# Varying a nanobody against a GIY-YIG domain-containing protein

The target's only phenylalanine sits on a helix, in a site that also takes in strands and the C-terminal tail. That target is a GIY-YIG domain-containing protein from the bacterial candidate phyla, and the binder was a 126-residue nanobody (VHH).

Target sequence: MWYVYILLCRGNSYYIGITNDLERRFKDHQEGKGGAYTKSHKPIRLVYSEPHPDRSSALKREIQLKKLSRIKKEKLVAEIKITL

Starting nanobody: QVQLVESGGGLVQPGGSLRLSCAASGFTSDGFSGRIMGWFRQAPGQGLEAVAAISGSGGSTYYADSVKGRFTISRDNSKNTLYLQMNSLRAEDTAVYYCAASFDQDYGLYPVFSYWGQGTLVTVSS

Computed backbone of the complex, before any changes:
Amino acid sequence: MWYVYILLCRGNSYYIGITNDLERRFKDHQEGKGGAYTKSHKPIRLVYSEPHPDRSSALKREIQLKKLSRIKKEKLVAEIKITL
Amino acid sequence: QVQLVESGGGLVQPGGSLRLSCAASGFTSDGFSGRIMGWFRQAPGQGLEAVAAISGSGGSTYYADSVKGRFTISRDNSKNTLYLQMNSLRAEDTAVYYCAASFDQDYGLYPVFSYWGQGTLVTVSS
């Protein structure tokens, strides 16, 4: 199972990525091992994820999400948001 | 590794009932009972929609307006299993239904669902 995910980072920015191991990937980002962007824009939390059957499907979706405006990204995050 | 496996999908007539199950495994420390669980669905050509969610203890629930009074979410923490009882089914309930679990053992107001099952198809048709 592959995931497309969004991190909220310091400075109120979104980082979009893909992984087959969400817990390990989030740890990598927290430890500054997730790449240049999250090394300089520390992650605050995971705010979105969606499942994909394979890496190719996740990559295509990642590209689509990166093209969205901030407002559209916020709408996507809000669509799966719930309050208990 | 966390695994969520849905079952119980199928073809049913309008007005019928169906019960979905989600078997969970691979959670570490507090296990299944420490997770907020949810059901999401995706109809053809549509976005992902939150259907229902339930707290780790089962004490708090959420339902989308479109399913209130017809669907019931429940869990059995002794069996690491989540359920969705779907009654009075309508054509618009046709979708792939996904089991989801919160990323962290956060019991806050805003769970983030980060582990997902493969989905089970529910078709409501005459």

All structures and verdicts on binding were computed predictions, not measurements. Each mutant was made from, and compared with, the best design so far, called the parent. Numbering is sequential along each chain rather than by an antibody scheme, and residues belong to the binder unless assigned to the target.

## Mutant 1

Ile54→Phe enlarged a CDR2 side chain, and Phe113→Thr made a CDR3 side chain small and polar. The starting design could not be placed reliably on the target, so its contacts were unknown. There was reason to expect that the pair made binding weaker. The mutant had no dependable pose either, leaving the result unexplained.

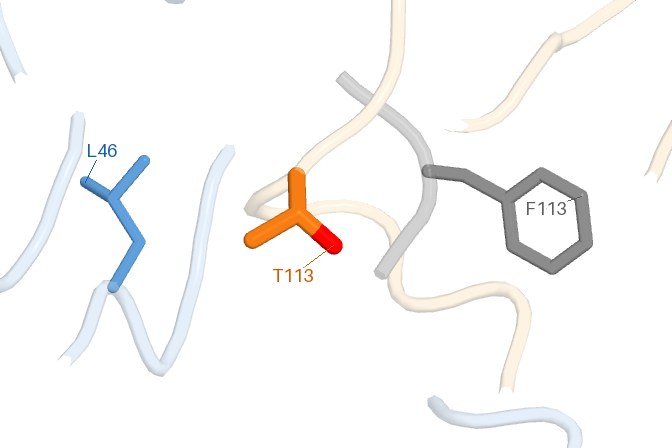
Phe113→Thr near target Leu46, with the old binder laid onto the new pose, the old side chain gray, the new one orange and the target blue. Dashes in these pictures mark polar contacts in a single prediction; only those that persist from model to model count as bonds in the text.

## Mutant 2

Ser55→Trp in CDR2 joined Phe103→Trp and Phe113→Met in CDR3, all at positions without known partners. These mutations presumably made the binder inferior to the parent in predicted binding. Despite two added indole rings, its placement remained uncertain.

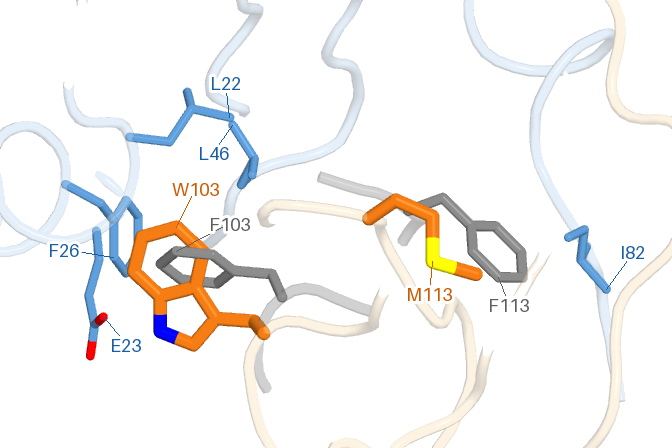
Phe103→Trp and Phe113→Met with target Leu22, Glu23, Phe26, Leu46 and Ile82.

## Mutant 3

Tyr62→Trp enlarged a CDR2 ring, while Phe103→Asn and Val112→Glu made CDR3 more polar. When these mutations were made, predicted binding went down. Losing two hydrophobic side chains may have cost packing, but no reliable pose was available to show it.

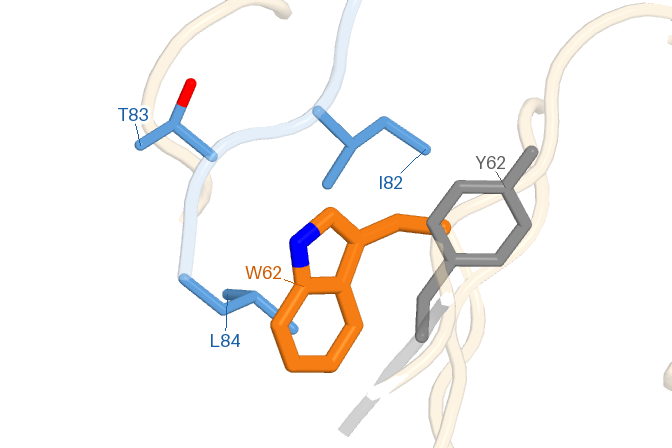
Tyr62→Trp with target Ile82, Thr83 and Leu84.

## Mutant 4

Ser60→Gly removed a CDR2 side chain, and Phe113→Gln exchanged a CDR3 ring for an amide. Against the parent, modelled binding was weaker. Neither complex was defined well enough to suggest why.

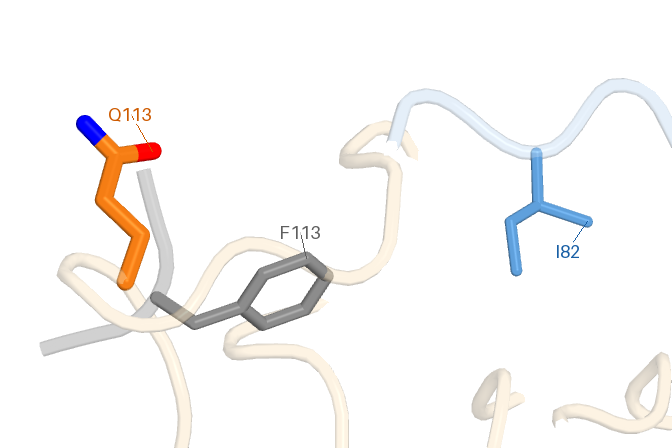
Phe113→Gln with target Ile82.

## Mutant 5

Ala53→Met and Ile54→Met put flexible hydrophobic chains at adjacent CDR2 positions with no established contacts. The change was predicted to be affinity-neutral, and the parent was kept. Met53 rested against target Ile82, while Met54 only grazed target Leu84. Reaching the tail in this way apparently brought no net benefit.

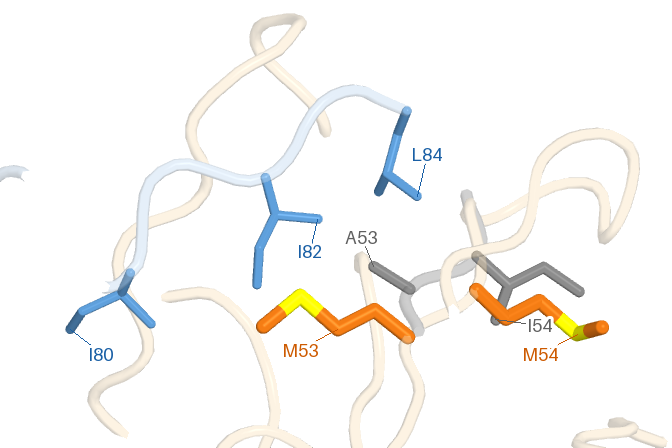
Ala53→Met and Ile54→Met with target Ile80, Ile82 and Leu84.

## Mutant 6

Ile36→Trp added a ring in CDR1 and Tyr62→Val removed one in CDR2, again where the partners were unknown. The mutant was expected to associate about as readily as the parent and was not adopted. Trp36 brushed target Leu84 and Val62 brushed target Thr83, probably too lightly to matter.

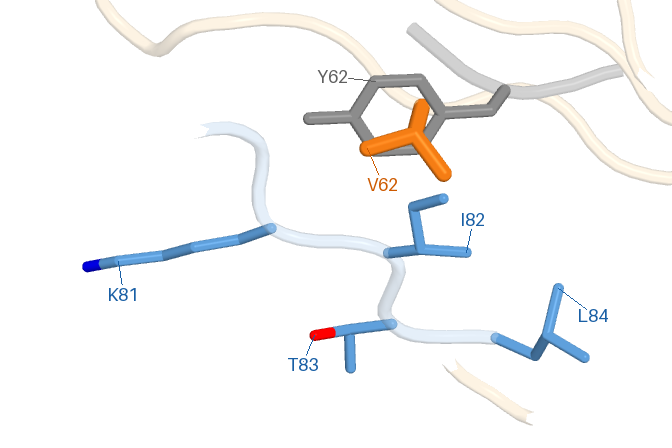
Tyr62→Val with target Lys81, Ile82, Thr83 and Leu84.

## Mutant 7

Phe103→His and Phe113→Lys replaced two nonpolar CDR3 rings of the starting design with a polar ring and a charged chain. There was reason to expect weaker binding. Lost hydrophobic surface was a plausible cause, although the pose was too uncertain to test the idea.

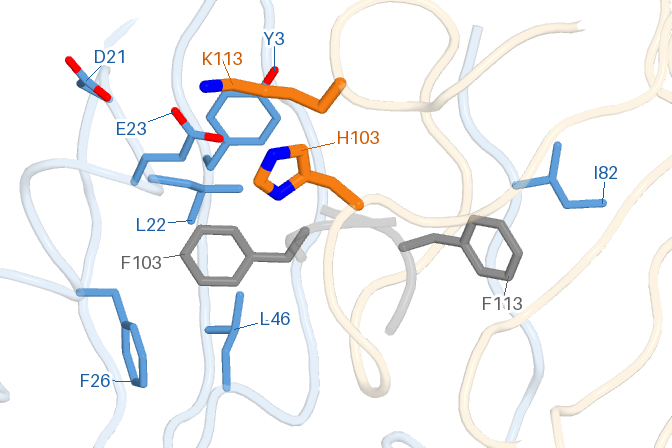
Phe103→His and Phe113→Lys with target residues including Leu22, Glu23, Phe26, Leu46 and Ile82.

## Mutant 8

Phe103→Trp, Pro111→Tyr and Ser114→Val altered three CDR3 residues whose contacts were unresolved. In predicted binding, they made the binder far superior to the parent, and this mutant took its place.

Trp103 lay against target Glu23, Phe26 and Leu46, spanning helix and strand, and Val114 met target Leu22. Tyr111 covered target Leu84 and formed a main-chain hydrogen bond with the backbone of target Ile82. A broad indole suits a largely nonpolar patch, and replacing proline frees a backbone NH for bonding. Either could have helped, but no mutation was isolated, and Trp103 had not been enough in mutant 2.

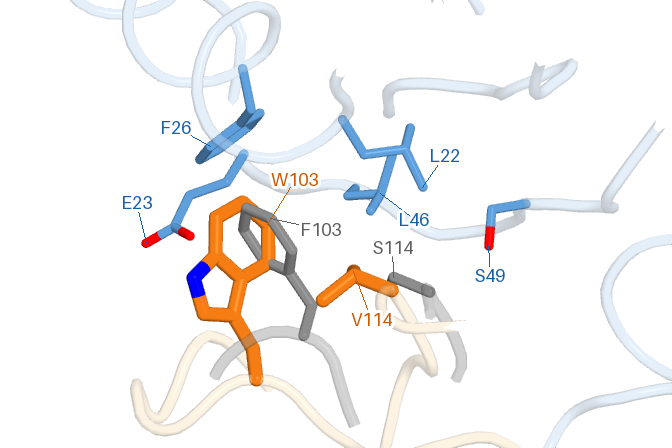
Phe103→Trp and Ser114→Val with target Leu22, Glu23, Phe26, Leu46 and Ser49.

## Mutant 9

In CDR3, Tyr110→Gln removed a ring lying on target Val47 and Lys81, and Val112→Leu lengthened a side chain on target Leu46 and Val47. Predicted binding stayed about level, so the parent remained.

Leu112 kept both partners, whereas Gln110 only skimmed the target's tail. Tyr107 gained a hydrogen bond to the backbone of target Leu46, and Ala53 lost its packing against target Ile82. The gains and losses may have cancelled.

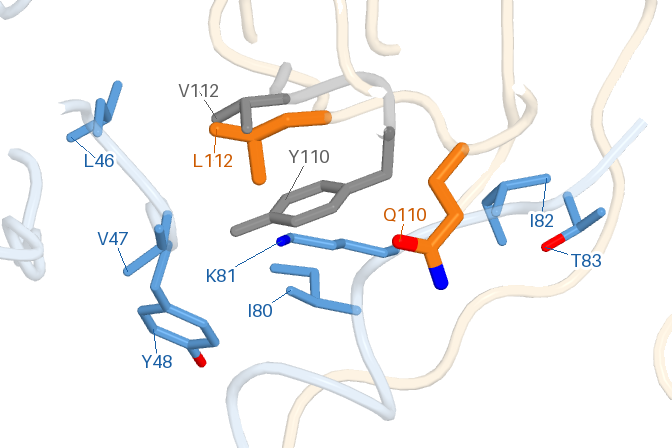
Tyr110→Gln and Val112→Leu with target Leu46 to Tyr48 and Ile80 to Thr83.

## Mutant 10

Tyr62→Arg replaced a CDR2 ring resting on target Ile82, and Tyr115→His replaced a CDR3 residue hydrogen-bonded to target Glu23. Compared with the parent, computed binding was weaker.

Arg62 hydrogen-bonded to target Thr83, including its backbone, but His115 scarcely reached target Glu23, which now had the like-charged binder Asp104 nearby. Ala50, Tyr110 and Tyr111 also lost packing. The new polar contacts probably could not repay these costs.

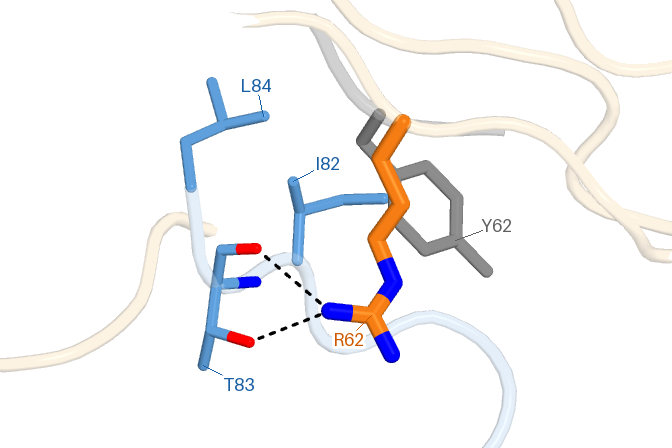
Tyr62→Arg with target Ile82, Thr83 and Leu84.

## Mutant 11

Ile36→Ala shortened a CDR1 residue packed against target Leu84, and Leu109→Ser replaced a CDR3 residue that hardly met target Thr83. The change was predicted to enhance affinity, and both mutations were carried forward.

Ala36 only brushed target Leu84, but Ser109 made a backbone hydrogen bond to target Thr83, and Tyr107 bonded to the backbone of target Leu46. Although Tyr110 left target Val47, the smaller side chains may have let CDR3 settle into better hydrogen-bonding geometry.

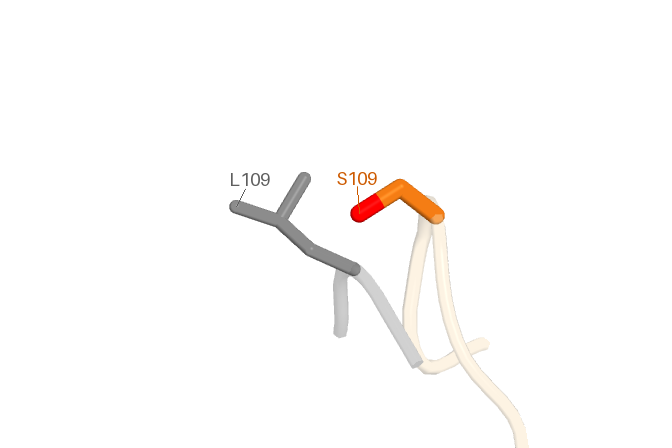
Leu109→Ser, with the old binder laid onto the new pose and no target residue close enough to draw.

## Mutant 12

In CDR3, Ser109→Glu changed the residue bonded to target Thr83, and Val114→Ala trimmed one that by now only grazed target Leu22, Leu46 and Ser49. The mutant was expected to associate more readily than the parent, and replaced it.

Glu109 lost the hydrogen bond and merely skirted target Ile82 and Thr83, while Ala114 kept the same light contacts. Framework Trp116 gained packing against target Glu50. A small shift in seating may have helped, since the mutated residues' own contacts did not explain the gain.

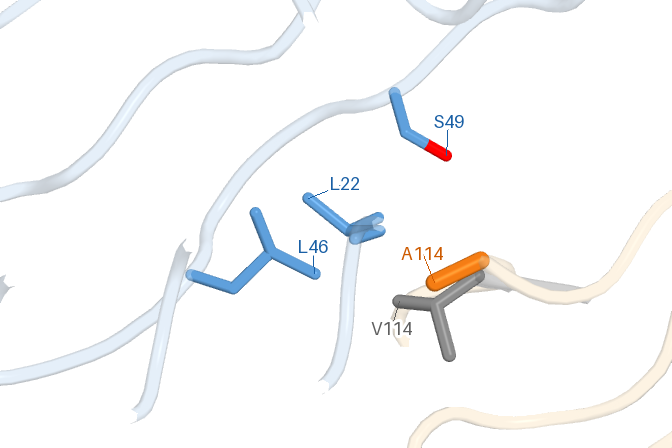
Val114→Ala with target Leu22, Leu46 and Ser49.

## Mutant 13

Trp103→Leu, Tyr107→Gly and Glu109→Ser shrank three CDR3 residues. Trp103 had covered target Leu22, Glu23, Phe26 and Leu46; Tyr107 had lain on target Arg45 and Leu46, bonding to the latter's backbone; Glu109 had grazed the tail. With these mutations, predicted binding fell steeply.

Leu103 no longer reached target Leu22, and Gly107 made no lasting contact, although Ser109 regained its bond to target Thr83. Stripping two rings from the helix and strand probably outweighed that recovery.

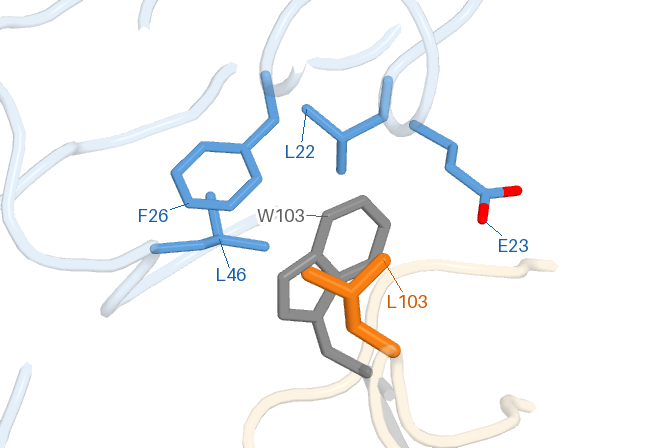
Trp103→Leu with target Leu22, Glu23, Phe26 and Leu46.

## Mutant 14

Ser55→Trp in CDR2 accompanied Tyr107→Trp and Tyr111→Leu in CDR3. Ser55 had brushed target Leu84, Tyr111 had packed against it, and Tyr107 had engaged target Arg45 and Leu46. There was reason to expect much weaker binding.

Trp55 reached target Ile82 and Leu84, but Ala53, Ser60 and residue 111 all lost their packing against that leucine. Leu111 kept the backbone bond to target Ile82, while Trp107 found no stable partner. One indole may have crowded its neighbors off the tail, and the other may have fitted poorly.

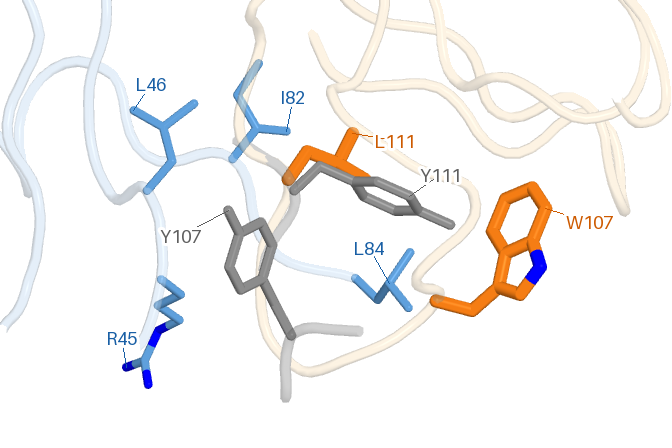
Tyr111→Leu and Tyr107→Trp with target Arg45, Leu46, Ile82 and Leu84.

## Mutant 15

Trp103→Leu, Tyr107→Asp and Glu109→Pro changed the CDR3 residues lying, respectively, around target Phe26, on target Arg45 and Leu46, and loosely beside the tail. The mutant was presumably inferior to the parent in modelled binding.

Leu103 again missed target Leu22, while Asp107 and Pro109 made only glancing contact with target Arg45 and Thr83, respectively. As in mutant 13, lost aromatic packing was the likely cost, with the shares of positions 103 and 107 unresolved.

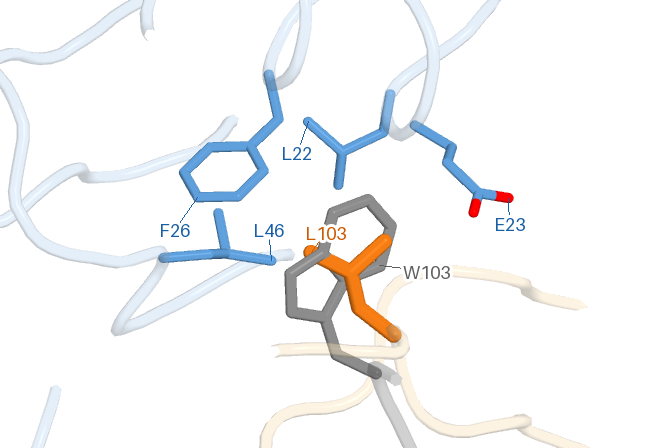
Trp103→Leu among target Leu22, Glu23, Phe26 and Leu46.

## Mutant 16

Ile54→Leu in CDR2 came with Tyr110→Gly and Tyr111→Arg in CDR3. Ile54 had grazed target Leu84, Tyr110 had rested on target Lys81, and Tyr111 had covered target Leu84 while bonding to the backbone of target Ile82. Against the parent, predicted binding was stronger, and all three mutations were kept.

Leu54 and Gly110 touched the tail only lightly, and Arg111 preserved the backbone bond. Glu109 formed a salt bridge with target Lys81, while framework Phe40 and Leu48 gained packing against target Ile82 and Ile80, respectively. Tyr107 and Phe113 each lost a hydrogen bond. Removing the ring at 110 may have let the tail settle against the framework, though that mutation was not tested alone.

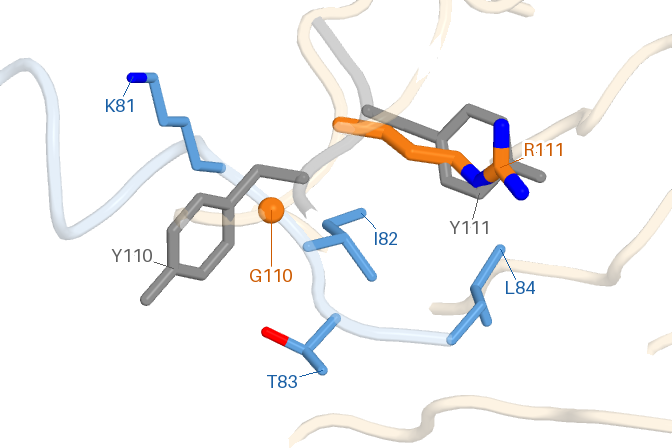
Tyr111→Arg and Tyr110→Gly with target Lys81, Ile82, Thr83 and Leu84.

## Mutant 17

Leu54→Ile and Arg111→Tyr reversed two mutations beside the tail, while Tyr107→Asp removed a ring lying on target Arg45. The combination was predicted to be affinity-neutral, and the parent stood.

Asp107 formed salt bridges with target Arg45 and Lys81. Tyr111 again covered target Leu84, Ile54 remained marginal, and Phe113 recovered a backbone hydrogen bond to target Ser49. Charge pairing may have substituted for aromatic packing at 107, and neither Leu54 nor Arg111 appeared indispensable.

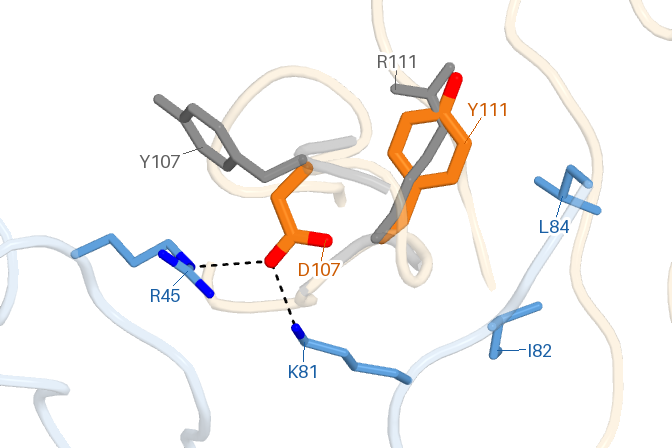
Arg111→Tyr and Tyr107→Asp with target Arg45, Lys81, Ile82 and Leu84.

## Mutant 18

Ala36→Trp in CDR1 and Thr61→Trp in CDR2 enlarged residues that brushed target Leu84, and Phe113→Met removed a CDR3 ring from target Ile82. The mutant was expected to associate far less readily than the parent.

Trp36 packed against target Leu84, Trp61 hardly touched it, and Met113 traded packing for a backbone hydrogen bond to target Ser49. Leu48, Ala50 and Ser60 lost their packing against target Glu50, Ile82 and Leu84, respectively. Added bulk, the missing ring or both probably unseated the tail.

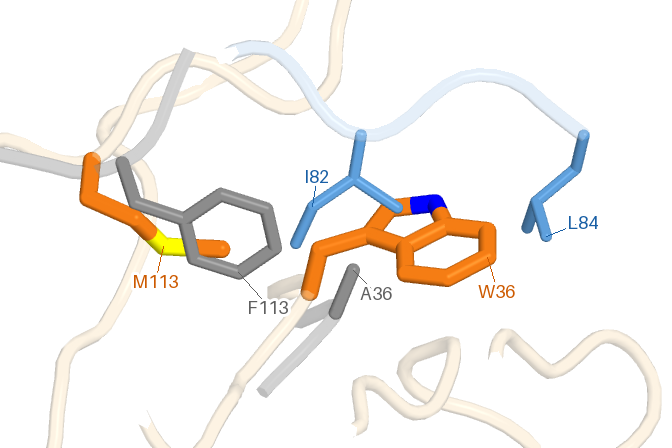
Phe113→Met and Ala36→Trp with target Ile82 and Leu84.

## Mutant 19

Ser55→Arg lengthened a CDR2 residue that grazed target Leu84, and Phe113→Leu replaced the ring on target Ile82. There was reason to expect that binding became much weaker, and the parent was retained.

Arg55 bonded to the backbone of target Ile82 and Thr83 and lay against target Leu84. Leu113 packed against target Ile80 and Leu84, with a backbone bond to target Ser49. However, Phe40 lost target Ile82, and Leu48 lost target Glu50 and Ile80. The new contacts seemingly could not replace the original nonpolar fit.

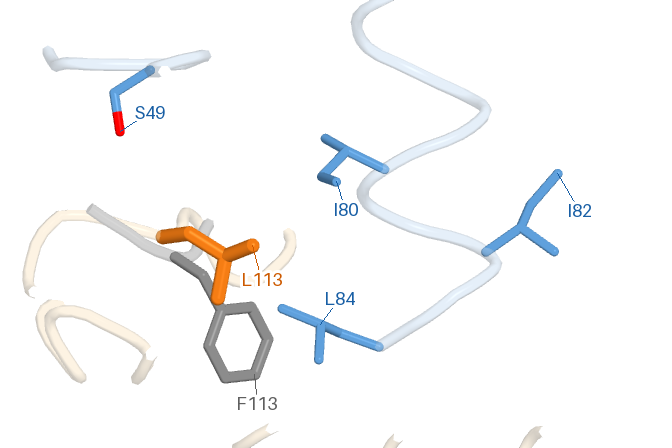
Phe113→Leu with target Ser49, Ile80, Ile82 and Leu84.

## The best design and what the target favored

Mutant 16 was the best design, with a confidently modelled interface and far better predicted binding than the start. It carried Ile36→Ala, Ile54→Leu, Phe103→Trp, Leu109→Glu, Tyr110→Gly, Pro111→Arg and Ser114→Ala.

Final nanobody: QVQLVESGGGLVQPGGSLRLSCAASGFTSDGFSGRAMGWFRQAPGQGLEAVAALSGSGGSTYYADSVKGRFTISRDNSKNTLYLQMNSLRAEDTAVYYCAASWDQDYGEGRVFAYWGQGTLVTVSS

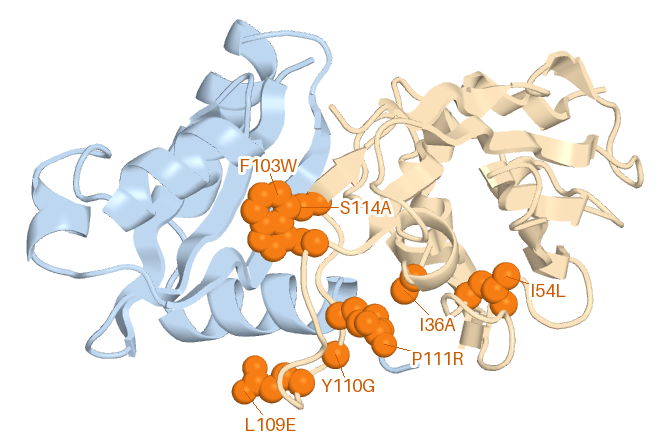
The final complex, with the target pale blue, the binder pale orange and side chains that differ from the start as orange spheres.

The predictions favored a nonpolar cradle for the target's tail. Phe40, Ala50, Ala53, Tyr62 and Phe113 surrounded target Ile82, while Phe40 and Leu48 met target Ile80. They also favored a broad aromatic at 103, spanning target Leu22, Glu23, Phe26 and Leu46. Around these, Tyr115 hydrogen-bonded to target Glu23, aliphatic Val112 lay on target Leu46 and Val47, and framework Trp116 covered target Tyr3 and Ser49 to Pro51.

Along the tail, the models favored a backbone hydrogen bond at 111, where tyrosine and arginine both served, and small residues at 36, 55, 110 and 114. Glutamate at 109 complemented target Lys81, and position 107 accepted either tyrosine or a salt-bridged aspartate beside target Arg45.

The predictions argued against shrinking Trp103, enlarging Ser55 or trading nonpolar packing around target Ile82 for extra hydrogen bonds. Every mutant that replaced Phe113 fared worse. Because mutations always came in groups, these preferences remained inferences from combinations.